# Designing a minibinder against glycerol-3-phosphate dehydrogenase

The target is glycerol-3-phosphate dehydrogenase [NAD(P)+] (gpsA) from Methanothermobacter thermautotrophicus.

Target sequence: MMVTVIGAGSFGTAIAQVLSWNAEMVRLMARRSEVVENINRTRENSAYHPGVKLRDNIEATLMDGSVLEESEYVFMAVPSGNLRSIVRSMNSSLEDKKIVSCIKGIEHPGLKTMSSVIREETGSRTVFSISGPNFADELIRGMTSGITVGASTRYAREIAGLLKSPRIILDHSENVEGVEFCGILKNVYAVAMGILDGQITGENHRHSLLTLCFREMNLILNEMGYGELHDRFCGFGDFLLTSTTDKSRNRTLGLMLGKKMRLSEDSTITIESLRSIRAIRELTEGLELPVLEMVYQTMQEPENVNLYIREFQERISRPEF

Starting binder sequence: SEKEKIVEEFQKRMEEARKLLEEAAWDGDREQAEELIEEAWEIAREARDYAEELGDPKLERMAWYMEEEIAFTHFEIAKEFGDKRQARKSWVIFWRAWSQIRKLK

In silico complex, binder last:
């Protein structure tokens, strides 16, 4: 079976490597010709994974819908902001494909999931998702990783076959959008934990706040009909990974805010995080979300972080029972 | 009616700006992307003028969302090509638009 991965960034290259063990050939679409040449000539994507040798059955190409003719499965790993235009440019070539989104983002200002964007542009009924605790640098090196497959059972088994490895642990949900939304939510709560970690001195306190963050994430999931996903790799697993490790960019952003460190004016992660928080607030209007509110206030007025943390602490000190 | 015509002009500009912005985000040529961004900005400014003439906070908010998106796209393009001066300028413009959206309902 031939498989195409669209997007040769960090995760796209990593997932192409995983797929290469089960697919006859993996086509990896990149935007820039130098990335294509680097992969095909040297078996590396040095810009994203220096020193990692890619398998010989991965072939890089430029973005060109005609390359999709032989592929049944297409994995999308482009930035969320570029997804609609990329899918639109390949529209007719994607219409009959089974499409798996690997993207952990939401479209602005329409606030649409990546699977919704793909369905709108292609009309396809076979649009799926994957998500989990998958730092790309670990995944590409064959380290053990858990992945949730968001698809109907038939297609989940096919996707599982493409991802199969002694190092890949899979779970499943039929809720495609729920799997995607877990990936969006965990980044907000990673920022939250970073802010709180910037001022917390005790492990009891830290782990109590991790619990409250996860409870709030689950409140949102339940409100949106995605509650079953809380104990999946895309839910608890990815939340825990991104909220507790130094490799998490969102947690690092939170740490800088909590310690009152100056944010870089060229920080893409700051803009992306704030836009995601605004989107979630709009989707959850009417819910009481004290962690989300503390993050939102802090990111807009970081000089007042001590006040917002104190107000948050006072709010959570009141028993709910 | 006169108000209906102004709404139609607003919607037309918003759609034109969105298309230009999508093309700019996709374009690999720095100079062409800059031209598309400049045109998108001019059209988005016109859309905001129509929204302000109507005095409709919802339309004004939509116009600022467009300007915010143009600023973010330009910021990303500037970073891709190593243009720190433009990235800083786009950062400031983004936060201006963000602030305006926050003031509106």

Every structure and binding outcome here comes from computational prediction rather than measurement.

## Binder helices 1 and 4 and the tail

Q: In trial 1, do E22→D and R88→Y give a stronger or weaker predicted binder than the starting design?

A: A weaker one. On helix 1, D22 keeps the salt bridge to target R88. On helix 4, the binder's own R88 packs and pairs with target E265, which tyrosine only grazes. Losing that charge pair may be the cost, but neither mutation is tested alone. Both are dropped.

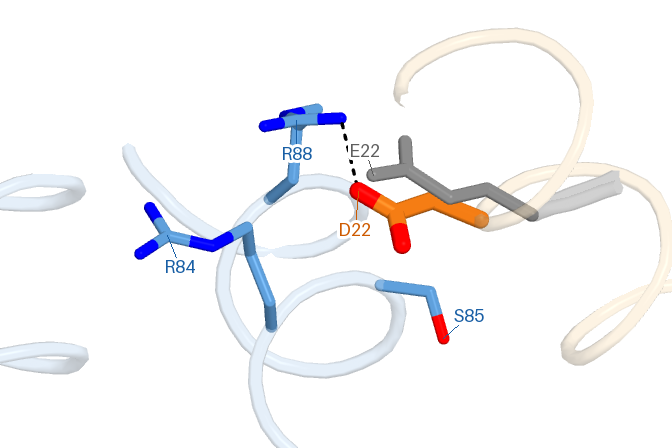
E22→D near target R84, S85 and R88, with the old side chain gray, the new one orange and target residues blue. Dashes in these pictures mark polar contacts in a single prediction; the discussion ignores those that don't recur across predictions.

Q: In trial 2, W95→Y with K105→E would impair predicted recognition of the target. True?

A: Not true; predicted recognition improves, making this the best design so far. Y95 still rests against target L274 and adds hydrogen bonds to the backbone of target M299 and Q300. In the tail, K105 has no steady partner, whereas E105 forms a salt bridge with target R281, despite the like charge of target E282 nearby. Either mutation, or both, could account for the gain.

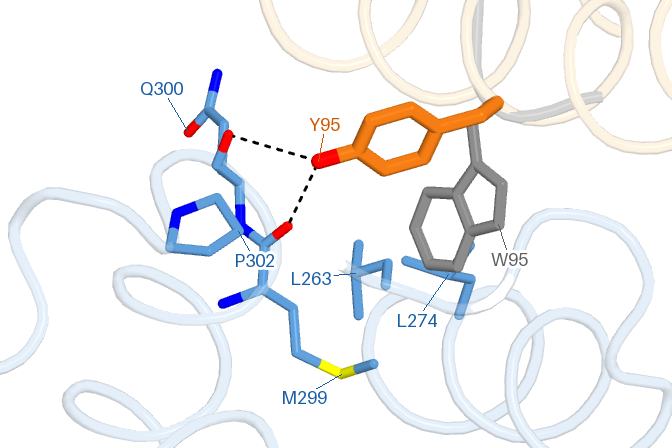
W95→Y, with the old binder laid onto the new pose, near target L274, M299 and Q300.

Q: Would V92→Y, in trial 3, make predicted binding worse or better?

A: Neither; it stays about the same. V92 touches target E265, while tyrosine finds no lasting contact. A new hydrogen bond from binder S99 to target Q300 may offset the loss. V92 stays.

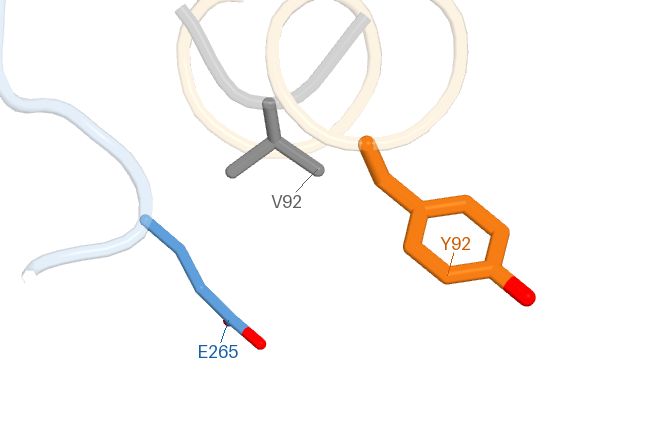
V92→Y beside target E265.

Q: How do W98→M and E105→K, in trial 4, change modelled engagement with the target?

A: They weaken it greatly. W98 nestles among target L274, Y296, M299 and Q300 and hydrogen-bonds to the L274 backbone. Methionine lacks its ring and hydrogen-bond donor, and lysine cannot pair with target R281. The variant cannot be placed reliably on the target, so this explanation rests on the old contacts alone. Neither mutation is kept.

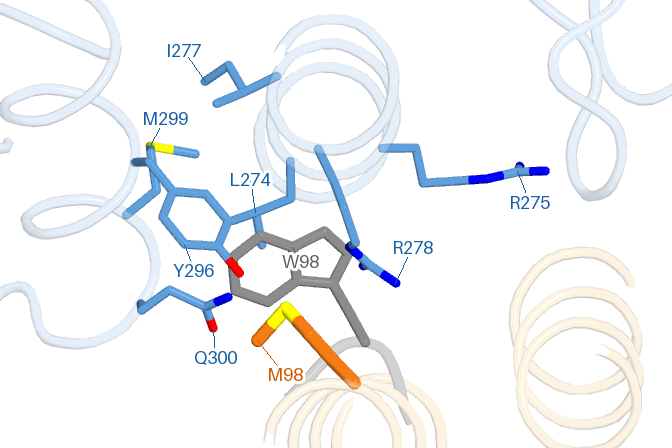
W98→M among target L274, Y296, M299 and Q300.

Q: Is predicted binding gained or reduced with V92→R in trial 5?

A: Gained. Arginine preserves valine's packing against target E265 and adds a salt bridge to it. The bond from binder S99 to target Q300 also appears, but it does so with Y92 too, so the charge pair is the likelier cause. R92 is carried forward.

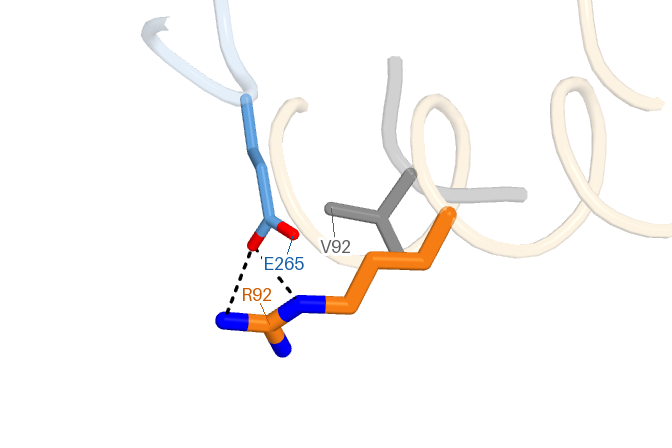
V92→R beside target E265.

## Binder positions 98 and 99, with the tail and helix 1

Q: Do S99→D and E105→Y, in trial 6, damage the modelled interface?

A: Yes, predicted binding suffers. D99 loses serine's hydrogen bond to target Q300. Y105 trades the salt bridge with target R281 for packing and a hydrogen bond with target E282. Either loss could matter, and both mutations are discarded.

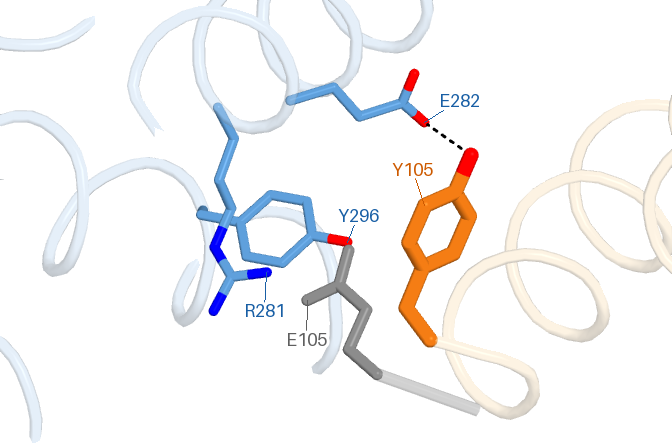
E105→Y near target R281, E282 and Y296.

Q: With W26→L and W98→L in trial 7, is the binder predicted to be stronger or weaker than the best design so far?

A: Far weaker. W26 lies against target I86 and S89, and W98 fills the pocket around target L274 and Y296. The smaller leucines may cover too little surface, but no trustworthy pose emerges to show this, and the two effects cannot be separated. Both tryptophans stay.

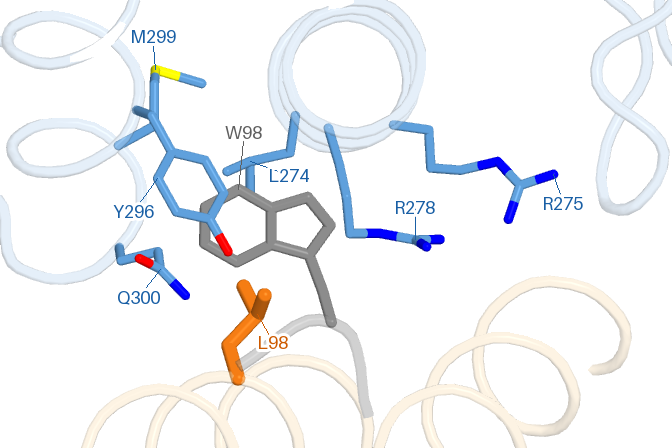
W98→L among target L274, R278, Y296, M299 and Q300.

Q: In trial 8, W98→V with S99→K would impair modelled recognition. True?

A: True, it is predicted to be impaired. Of tryptophan's partners, valine retains only target L274 and Q300, without the backbone hydrogen bond. K99 gives up serine's bond to target Q300 and merely brushes target E303. The binder also shifts, perhaps because the pocket is underfilled. The pair is dropped.

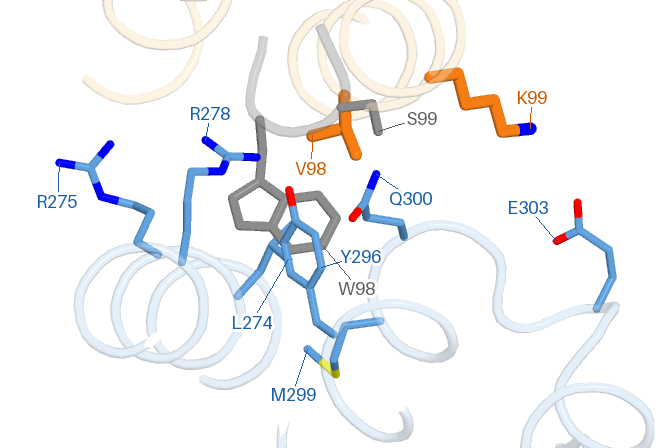
W98→V and S99→K near target L274, Y296, Q300 and E303.

Q: Would D27→T and S99→R, in trial 9, make computed binding worse or better?

A: Slightly better. Residue 27 hardly reaches target R31 before or after. Like serine, R99 hydrogen-bonds to target Q300, now through that residue's backbone. These small changes do not clearly explain the gain. Both mutations join the best design so far.

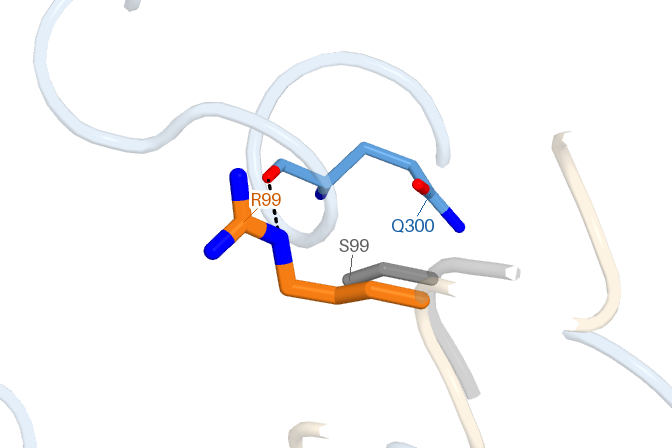
S99→R beside target Q300.

## The aromatic residues of binder helices 3 and 4

Q: How does Y65→K, in trial 10, change predicted engagement?

A: It leaves it about unchanged. On helix 3, Y65 leans on target P109 and R278 and hydrogen-bonds to target E282. Lysine exchanges these for a salt bridge to E282, apparently an even trade. Y65 stays.

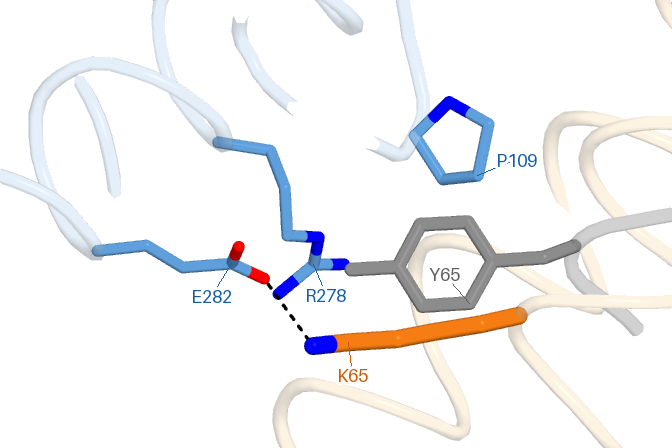
Y65→K near target P109, R278 and E282.

Q: Is modelled binding gained or reduced with W91→L in trial 11?

A: Reduced. W91 spreads across the target's loop residues L263, S264 and E265 and helical T270 and I271, and hydrogen-bonds to the backbone of target S267. Leucine reaches only I271, which suggests that being hydrophobic is not enough without breadth. W91 is retained.

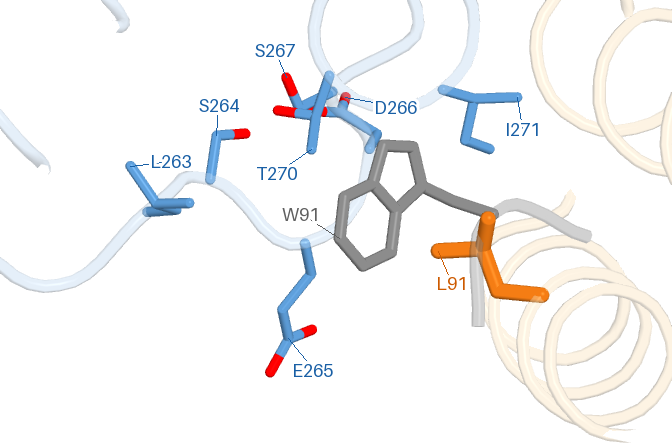
W91→L near target L263, S264, E265, S267, T270 and I271.

Q: Does Y65→W, in trial 12, damage the predicted interface?

A: No, binding is expected to benefit. Tryptophan loses the hydrogen bond to target E282 but packs against that residue and target L111, as well as P109 and R278. The wider ring probably covers this patch more fully. W65 is carried forward.

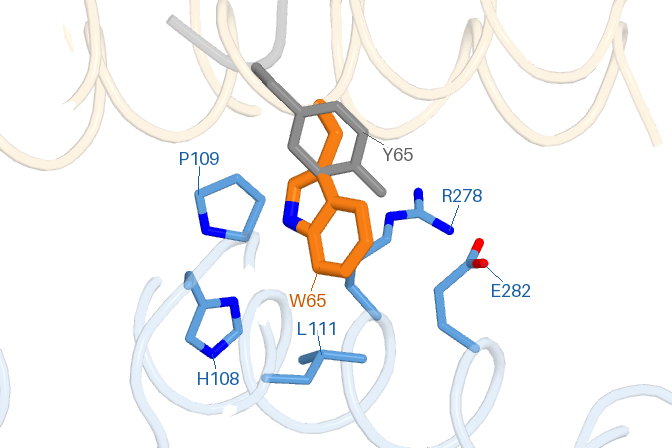
Y65→W near target P109, L111, R278 and E282.

Q: Which better describes the W91→R variant in trial 13: a stronger predicted binder or a weaker one?

A: A much weaker one. Arginine touches target E265 and hydrogen-bonds to its backbone, but abandons target L263, S264, T270 and I271. Although arginine suits neighbouring position 92, position 91 seems to need a broad ring. The mutation is dropped.

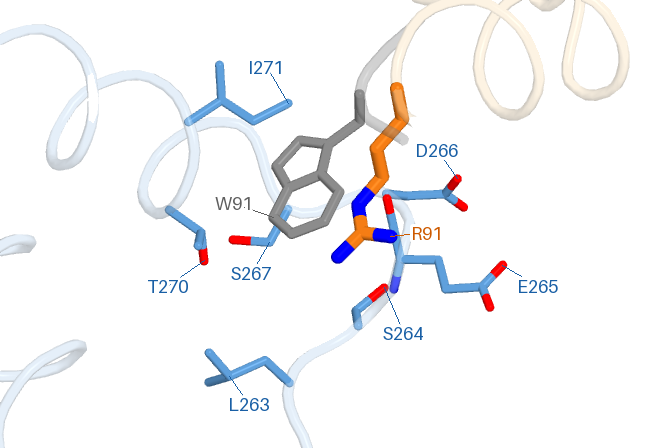
W91→R near target L263, S264, E265, T270 and I271.

Q: In trial 14, T27→Y with W98→Q would impair predicted recognition. True?

A: True, and by a large margin. Y27 finds no stable partner, where threonine only skims target R31. Q98 hydrogen-bonds to target R278 and Q300, but its packing shrinks to target L274. Polar bonds may be a poor substitute for a buried ring, though the paired mutation leaves the cause uncertain. Neither is kept.

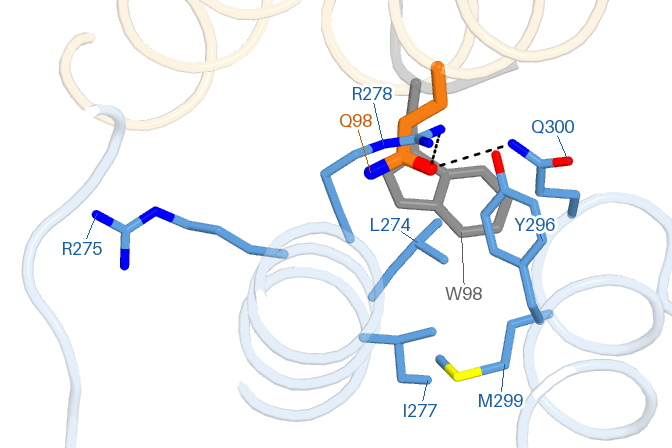
W98→Q among target L274, I277, R278, Y296, M299 and Q300.

## The whole interface

The best design overall comes from trial 12 and carries D27→T, Y65→W, V92→R, W95→Y, S99→R and K105→E. It is predicted to bind far better than the start, with a confidently modelled interface.

Final sequence: SEKEKIVEEFQKRMEEARKLLEEAAWTGDREQAEELIEEAWEIAREARDYAEELGDPKLERMAWWMEEEIAFTHFEIAKEFGDKRQARKSWRIFYRAWRQIRKLE

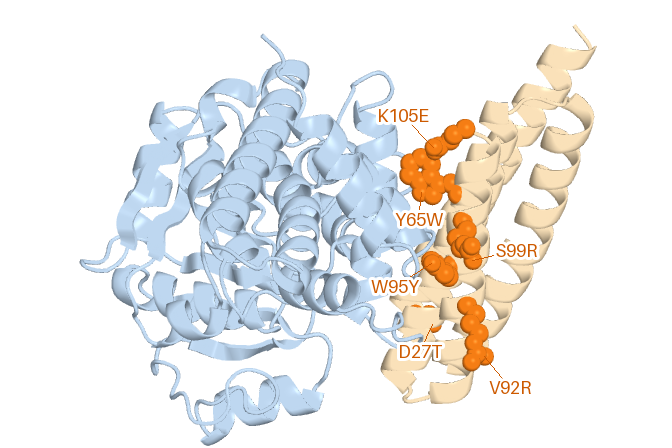
The final complex, with the target pale blue, the binder pale orange and side chains that differ from the start as orange spheres.

The predictions favor large aromatic side chains on the binder: W91 across the target surface from L263 to I271, W98 in the pocket between target L274 and Y296, and W65 over target P109 and L111. Around these, they favor R92 paired with target E265. Y95 bonding to the target backbone and E105 pairing with target R281 are supported as a combination.

They disfavor leucine or arginine at binder position 91, and every variant that replaces W98, although each of those carries a second mutation. Variants that remove the salt bridges at binder positions 88 or 105 also fare worse, with the same caveat. Overall, the predictions favor adding complementary charges while keeping the broad aromatic packing intact.